# Designing an antibody Fv against an Enterococcus glutaredoxin domain-containing protein

The target is a glutaredoxin domain-containing protein from Enterococcus.

Target sequence: MITLYCKTNCIQCKKTKLFLDAHRIPYIEKNIEEKEEFREEVKLYGFQSVPVLIPNASTGLNPWFGFHADELRKLKQK

Starting Fv, with heavy chain (HC) and light chain (LC) each numbered sequentially: VH: QITLKESGPTLVKPTQTLTLTCTFSGFSLSTPSLEVSWIRQPPGKALEWLASIFGDDIKFYNPSLKSRLTVTKDTSKNQVVLTMTNMDPVDTATYYCARSDYSGFDYWGQGTLVTVSS VL: DIQMTQSPSSLSTSVGDRVTITCRASQDISNNLAWYQQKPGKAPKLLIYDATSLESGVASRFSGSGSGTDFTFTISSLQPEDVATYFCQQEDIYPVTFGQGTKLEIK

In silico complex, binder last:
């Protein structure tokens, strides 16, 4: 299951969700402004800001920060 | 061919409400990734983003102006409308509408100069 | 809000010279930066998006580099038609913000 960390008014979060929704890629959204533990989870992954995407473990991909269409294309399954 | 054009009054008195219409062709603002935005430029000054509306009807406003701005769309007419209340001489600027598909504003209208003066 | 600071504010140089303009964001914006050209009386024209990607139809002498907070726009060999003001723009978080611009002139 993909996890996407977000915040309110985040342009790159909006773009990432638009990509995931358009390609019917399911994800869990965690807004770091709603719970302090979500912000701490982002820091534990090594990031300072959002969006942060945690890929399915089965993909072998590392988490990333920002909107990256090239990384997002790798999430599409056959 | 993608085009956008701003229309509305060029002279507005202080305290009046400005209504600007962006009419576009070559795309429909029904695709969720597409965005039409209003951006203004006071003479000799930097561009200032005002508001955006997406194909899924999600809207964002510049928080410094949020109480004064409303953006709406009419997908059947290929139009986006900006309303800005309580105009002041500092709001004198060229007003642009511009399109984006994910990244960057790739198509802009020619702009319309709005002068706010008594 | 993310402040975008451009340097220099103006630049005068010769045809054929390499031109470099910098843009600094007040916080990490990843690659979410665009560069625009604006000629007097005209709307901005998108040159570079996603910090490094050349927009379709834009001459190859224009390029962008950088990520995070420090970004560079380069014209490899200045042409007479490149006289304009150049802006950076971040699109990481709302509100979208623009640099103050760099006015480029030819000696």
């Amino acid at each position: 299951m993909i996890t996407l960390y977000c915040k309110t008014n985040c342009i790159q979060c909006k773009k990432t969700k638009l990509f995931l929704d358009a390609h019917r890629i399911p994800y869990i959204e965690k807004n770091i402004e709603e719970k302090e533990e979500f912000r701490e989870e982002v820091k534990l992954y090594g990031f300072q800001s959002v969006p942060v995407l945690i890929p399915n473990a089965s993909t072998g991909l590392n988490p990333w920060f920002g909107f990256h269409a090239d990384e997002l294309r790798k999430l599409k399954q056959k | 061919q993608i085009t956008l054009k701003e229309s509305g009054p060029t002279l507005v008195k202080p305290t009046q409400t400005l209504t600007l219409t962006c009419t576009f062709s070559g795309f429909s603002l029904s695709t969720p990734s597409l965005e039409v935005s209003w951006i203004r430029q006071p003479p000799g000054k930097a561009l200032e983003w005002l508001a955006s509306i997406f194909g899924d009807d999600i809207k964002f406003y510049n928080p410094s102006l949020k109480s004064r701005l409303t953006v709406t769309k009419d997908t059947s007419k290929n139009q986006v409308v900006l309303t800005m209340t309580n105009m002041d001489p500092v709001d004198t600027a060229t007003y642009y509408c511009a399109r984006s598909d994910y990244s960057g504003f790739d198509y802009w209208g020619q702009g319309t100069l709005v002068t706010v003066s008594s | 809000d993310i402040q975008m600071t451009q340097s220099p504010s103006s630049l005068s140089t010769s045809v054929g010279d390499r031109v470099t303009i910098t843009c600094r964001a007040s916080q990490d914006i990843s690659n979410n930066l665009a560069w625009y050209q604006q000629k007097p009386g005209k709307a901005p024209k998108l040159l570079i998006y996603d910090a490094t990607s050349l927009e379709s139809g834009v001459a190859s002498r224009f390029s962008g580099s950088g990520s995070g907070t420090d970004f560079t726009f380069t014209i490899s060999s200045l042409q007479p038609e490149d006289v304009a003001t150049y802006f950076c723009q971040q699109e990481d978080i709302y509100p979208v913000t623009f640099g103050q611009g760099t006015k480029l002139e030819i000696k």

All structures here are computer models, and their effects on binding are predicted rather than measured.

## CDR-H2 and the surrounding loops

Q: HC Phe54, in CDR-H2, rests against target Lys14 and Leu18. Which way does predicted affinity move with HC F54Y?

A: It stays about where it is. Tyrosine covers the same two residues, so its hydroxyl seems to add little. The starting Fv remains the working design, the best so far and the basis for the next round.

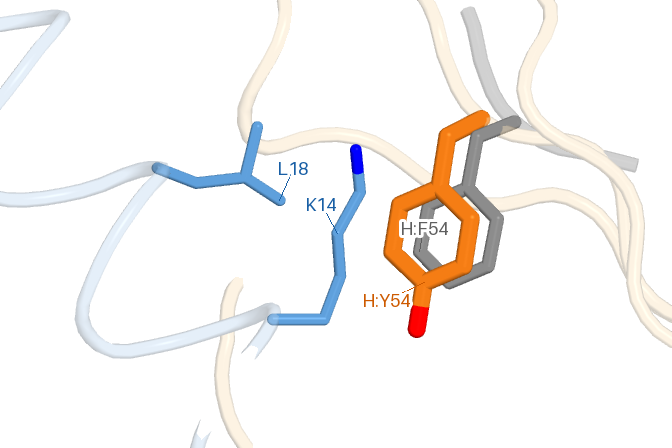
HC F54Y beside target Lys14 and Leu18, with the old side chain gray, the new one orange and target residues blue. In every panel, a dashed line is a polar contact in that particular model; only those that persist from model to model count as bonds in the text.

Q: LC Ile93, in CDR-L3, brushes target Lys7, Asn9, Cys10 and Ile11. Suppose we introduce LC I93V: what happens to binding?

A: Predicted binding stays put. Valine keeps those faint contacts, and a salt bridge appears between LC Asp92 and target Lys7 without evident benefit. The swap is not kept.

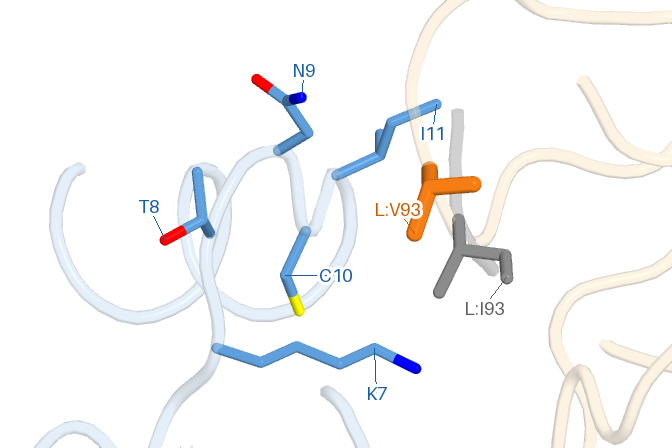
LC I93V near the target stretch from Lys7 to Ile11.

Q: HC Phe60, in CDR-H2, only grazes target Asn9. What is the verdict on HC F60P?

A: Neutral, by prediction. Proline makes no lasting contact with the target, and the bridge from LC Asp92 to target Lys7 appears again. The aromatic ring probably contributes little, but it stays in the working design.

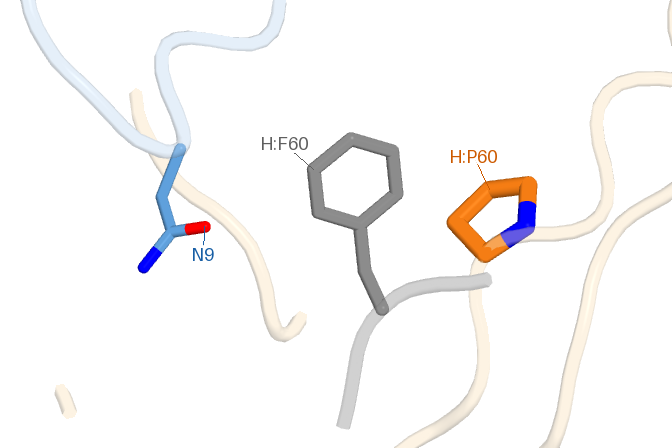
HC F60P with target Asn9.

Q: HC Pro32, in CDR-H1, just reaches target Leu18, while HC Phe54 lies on target Lys14 and Leu18. Do HC P32V and F54W together make the binder less effective?

A: No, it is predicted to be about equally effective. Valine settles against target Leu18, tryptophan adds target Lys15 to the old ring's contacts, and LC Asp92 again pairs with target Lys7. More contact does not always mean a better design, and neither swap is kept from this round.

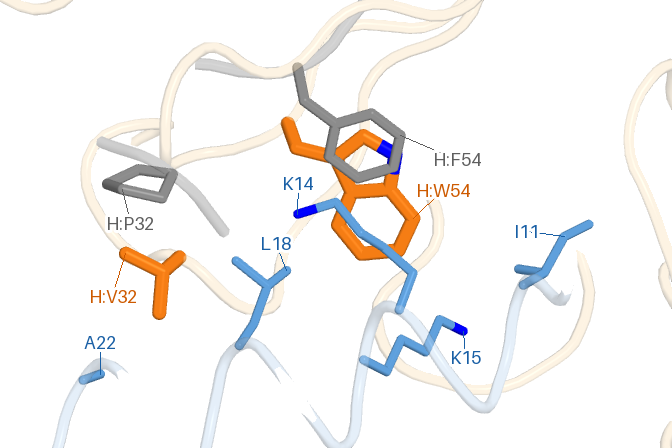
HC P32V and F54W with target Ile11, Lys14, Lys15, Leu18 and Ala22.

## Around target Lys14

Q: HC Ile58, in CDR-H2, leans on target Lys14, and HC Phe54 touches both that lysine and target Leu18. What happens to affinity when HC F54W and I58E go in together?

A: Predicted affinity rises, and both swaps enter the working design. Tryptophan keeps the same partners and HC Glu58 forms a salt bridge with target Lys14, although LC Tyr94 loses its packing against target Asn9. Offering the lysine a second acid, alongside HC Asp56, is a plausible reason, but this round cannot separate the two swaps.

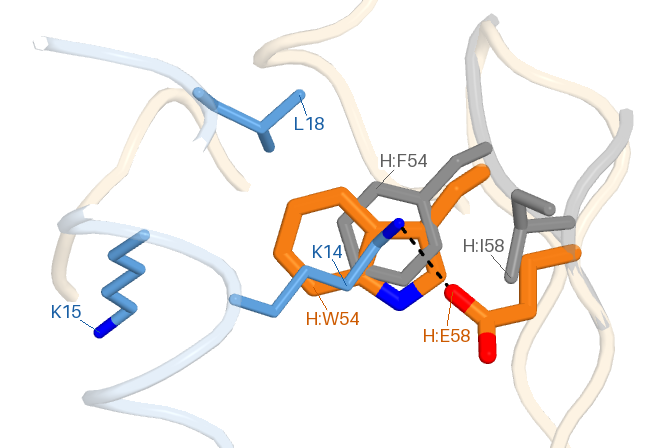
HC F54W and I58E with target Lys14, Lys15 and Leu18.

Q: HC Glu58 now pairs with target Lys14. In which direction does affinity move with HC E58D?

A: It hardly moves in the prediction. The shorter acid keeps the salt bridge and also lies against the lysine, while HC Tyr102 in CDR-H3 loses contact with target Phe19. Either length appears to serve, and glutamate stays.

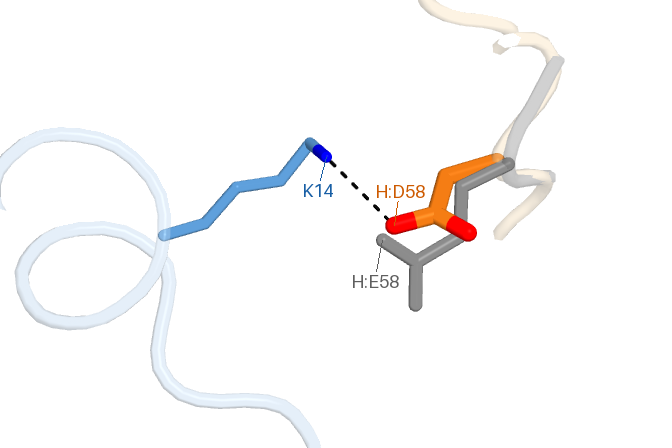
HC E58D with target Lys14.

Q: Suppose the same glutamate, bridged to target Lys14, is replaced through HC E58L. What happens to binding?

A: Computed binding decreases. Leucine still touches the lysine but cannot pair with its charge. Since the two acids perform alike and a hydrocarbon does worse, negative charge is probably what counts here. The working design keeps HC Glu58.

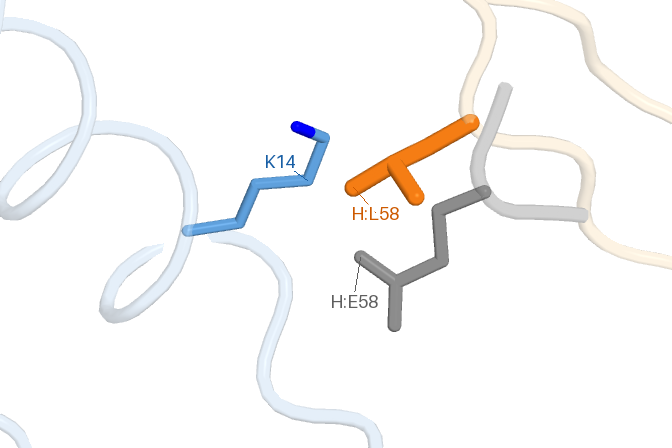
HC E58L with target Lys14.

## The light chain near target Phe65 and Ile11

Q: LC Asp28, in CDR-L1, skims target Phe65, and LC Val96, in CDR-L3, lightly touches target Ile11. What is the verdict on LC D28L with V96L?

A: The pair is predicted to be neutral. LC Leu28 only grazes target Gln48, while LC Leu96 sits more snugly against target Ile11. The added hydrophobic bulk brings no clear net gain, so both swaps are left behind.

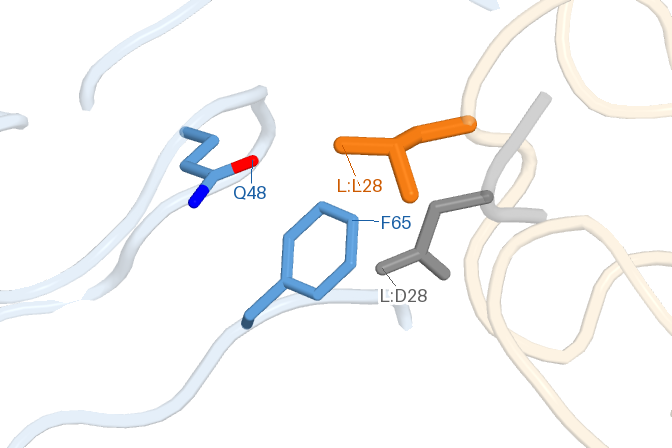
LC D28L with target Gln48 and Phe65.

Q: LC Ser30, in CDR-L1, sits against target Phe65. Does LC S30Y leave the binder less effective?

A: No, modelled binding is much the same. Tyrosine spreads over target Phe65, Gly66 and His68 and hydrogen-bonds to the histidine. Elsewhere, LC Tyr94 regains its packing against target Asn9, and HC Tyr102 lets go of target Phe19. The contacts do not explain why the wider footprint earns nothing. Serine stays.

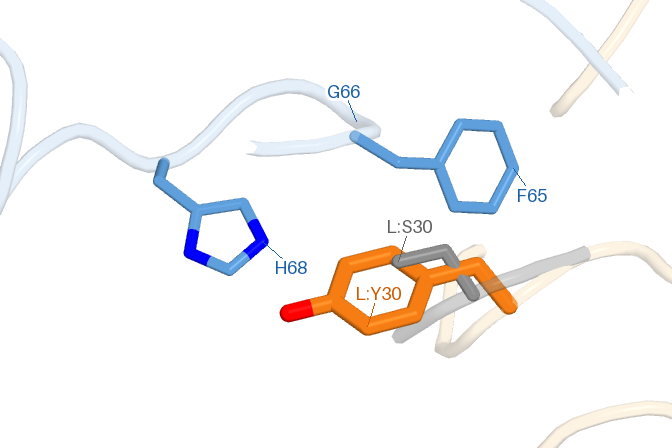
LC S30Y with target Phe65, Gly66 and His68.

## CDR-H2 beside target Leu18

Q: HC Gly55, in CDR-H2, has no consistent contact with the target. What happens to affinity when HC G55S is introduced?

A: Predicted affinity rises sharply, and serine joins the working design. It only brushes target Leu18, but other binder residues gain packing: HC Pro32 against target Ala22, HC Asp56 against target Leu18, and LC Tyr94 against target Asn9. HC Tyr102 loses target Phe19. The benefit may be indirect, since serine is less flexible than glycine and could settle the loop in a shape that seats its neighbours better.

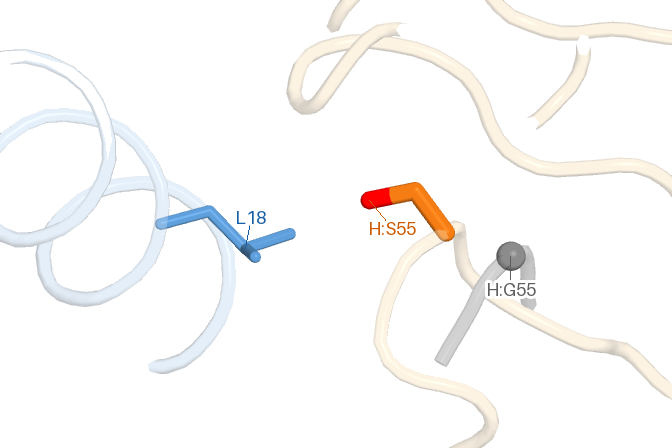
HC G55S with target Leu18.

Q: HC Trp54 lies across target Lys14 and Leu18. Which way does affinity move with HC W54I?

A: Steeply downward, by prediction. Isoleucine holds on to target Leu18 alone. The salt bridge from HC Asp56 to target Lys14 disappears, as does the contact between LC Ser30 and target Phe65. A short, branched side chain probably cannot span this turn of the target helix as a ring does. Tryptophan is retained.

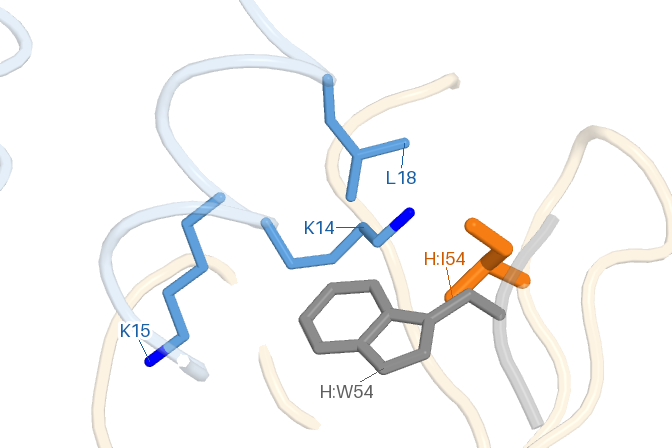
HC W54I with target Lys14, Lys15 and Leu18.

Q: Suppose that tryptophan, still on target Lys14 and Leu18, gives way to an acid in HC W54E. What happens to binding?

A: Predicted binding decreases, and the swap is dropped. Glutamate reaches both residues, which may be why it costs less than isoleucine, but it forms no salt bridge despite the nearby lysines. This position seems to prefer a broad aromatic face against the leucine and the lysine's hydrocarbon stem.

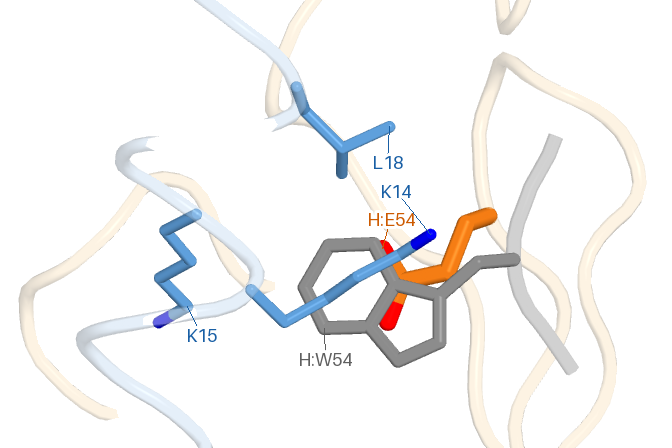
HC W54E with target Lys14, Lys15 and Leu18.

## Along the target loop and helix from Lys7 to Phe19

Q: HC Asp56 pairs with target Lys14 and touches target Leu18. LC Tyr94, in CDR-L3, rests on target Asn9 and Ile11, with a backbone-to-backbone hydrogen bond to the asparagine. What is the verdict on HC D56E with LC Y94V?

A: Strongly detrimental in the prediction, so neither is kept. The modelling finds no reliable placement for the binder, leaving no new contacts to interpret. The longer acid might fit poorly, or the lost ring might matter, but neither swap can be blamed alone.

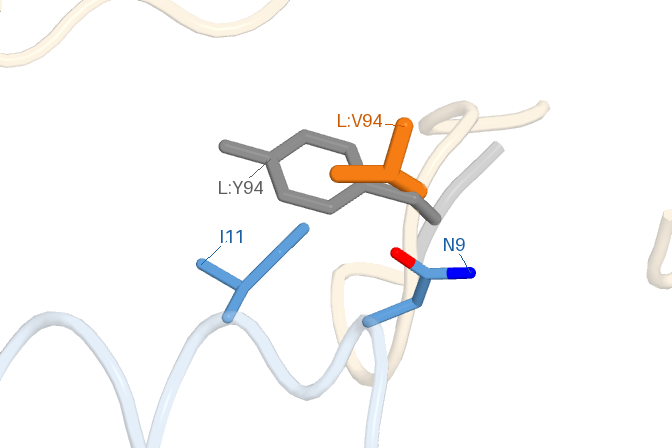
LC Y94V with target Asn9 and Ile11.

Q: The backbone of LC Asp92, in CDR-L3, hydrogen-bonds to that of target Ile11. Does LC D92T render the binder less effective?

A: Yes, it is predicted to bind less well. Threonine keeps that bond and adds both a backbone bond and packing with target Gln12. HC Tyr102 regains target Phe19, while HC Asp56 loses target Leu18. These contacts do not readily explain the decline. The missing charge may matter, since the aspartate reaches target Lys7 in several other models. Aspartate stays.

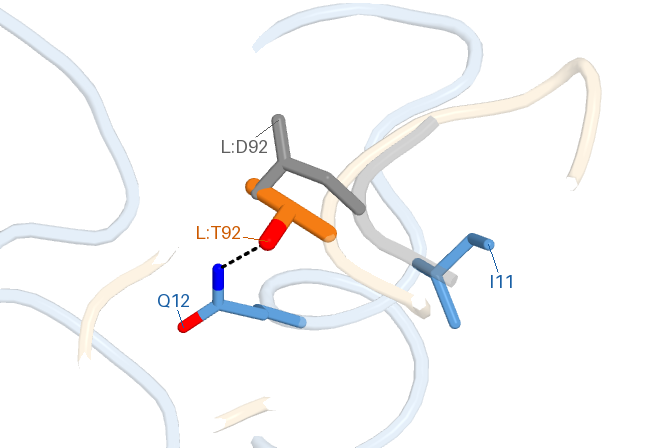
LC D92T with target Ile11 and Gln12.

Q: HC Ser33, in CDR-H1, makes no stable contact with the target. What happens to affinity with HC S33V?

A: Computed affinity rises, and the swap is carried forward. Valine nestles among target Lys15, Leu18, Phe19 and Phe67. This largely hydrophobic patch probably suits its two methyl groups better than serine's small, polar side chain.

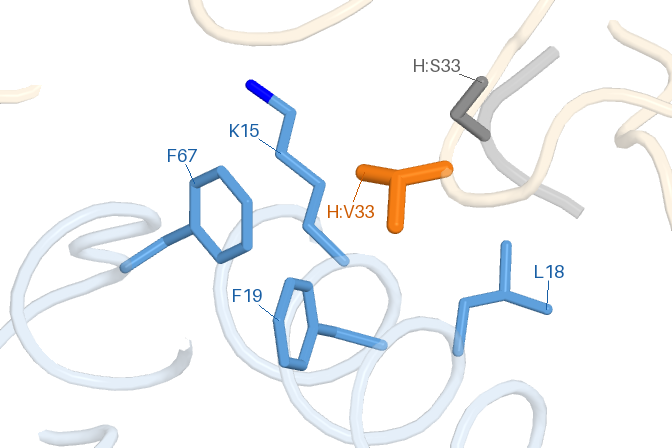
HC S33V with target Lys15, Leu18, Phe19 and Phe67.

Q: LC Asp92 now bridges to target Lys7 as well as bonding to the backbone of target Ile11, and LC Tyr94 still holds target Asn9 and Ile11. Where does affinity move with LC D92R and Y94F?

A: Far downward, according to the prediction, and the binder shifts on the target. LC Arg92 hydrogen-bonds to target Gln12 in place of the old contacts, and LC Phe94 finds no steady partner. HC Val33 slips off target Leu18 and Phe67, and LC Glu91 loses its backbone hydrogen bond with target Gln12, though HC Trp54 gains target Ile11. Repulsion between arginine and target Lys7 is plausible, but the lost tyrosine hydroxyl could also contribute. Neither swap is kept.

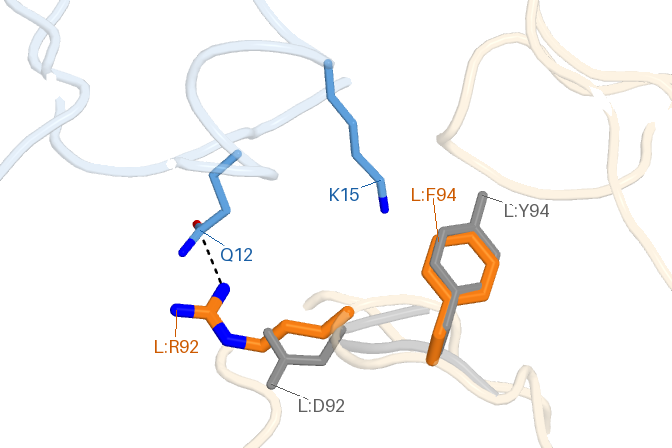
LC D92R and Y94F with target Gln12 and Lys15, the old binder overlaid on the new pose.

## The whole interface

The best design of the series carries HC S33V, F54W, G55S and I58E with an unchanged light chain. Its interface is modelled with confidence, and it is predicted to bind far better than the starting Fv.

Final sequence: VH: QITLKESGPTLVKPTQTLTLTCTFSGFSLSTPVLEVSWIRQPPGKALEWLASIWSDDEKFYNPSLKSRLTVTKDTSKNQVVLTMTNMDPVDTATYYCARSDYSGFDYWGQGTLVTVSS VL: DIQMTQSPSSLSTSVGDRVTITCRASQDISNNLAWYQQKPGKAPKLLIYDATSLESGVASRFSGSGSGTDFTFTISSLQPEDVATYFCQQEDIYPVTFGQGTKLEIK

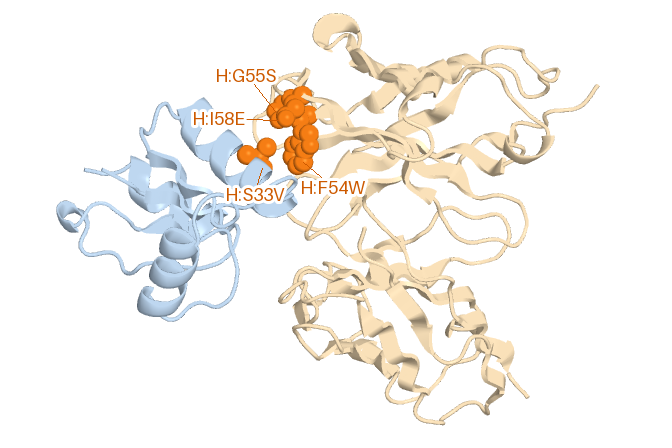
The final complex, with the target pale blue, the binder pale orange and side chains that differ from the start as orange spheres.

The predictions favor a heavy chain that meets the target helix with both charge and nonpolar surface. Target Lys14 pairs with HC Asp56 and an acid at HC 58, where glutamate and aspartate do about equally well. HC 54 suits an aromatic ring over target Lys14 and Leu18, although tryptophan is not shown to beat phenylalanine. At HC 33, a compact hydrophobic valine fills the patch around target Leu18, Phe19 and Phe67. At HC 55, serine is strongly preferred to glycine, perhaps for the loop shape it supports.

On the light chain, the predictions favor keeping LC Asp92 and Tyr94, whose backbones bond to target Ile11 and Asn9 respectively. Added bulk near target Phe65 brings no clear benefit, and the swaps tried at LC 93 and HC 60 matter little.

They argue against leucine at HC 58, isoleucine or glutamate at HC 54, and removing the acid at LC 92. The pairs HC D56E with LC Y94V, and LC D92R with Y94F, are also best avoided, as both unsettle the modelled pose and sharply lower predicted binding.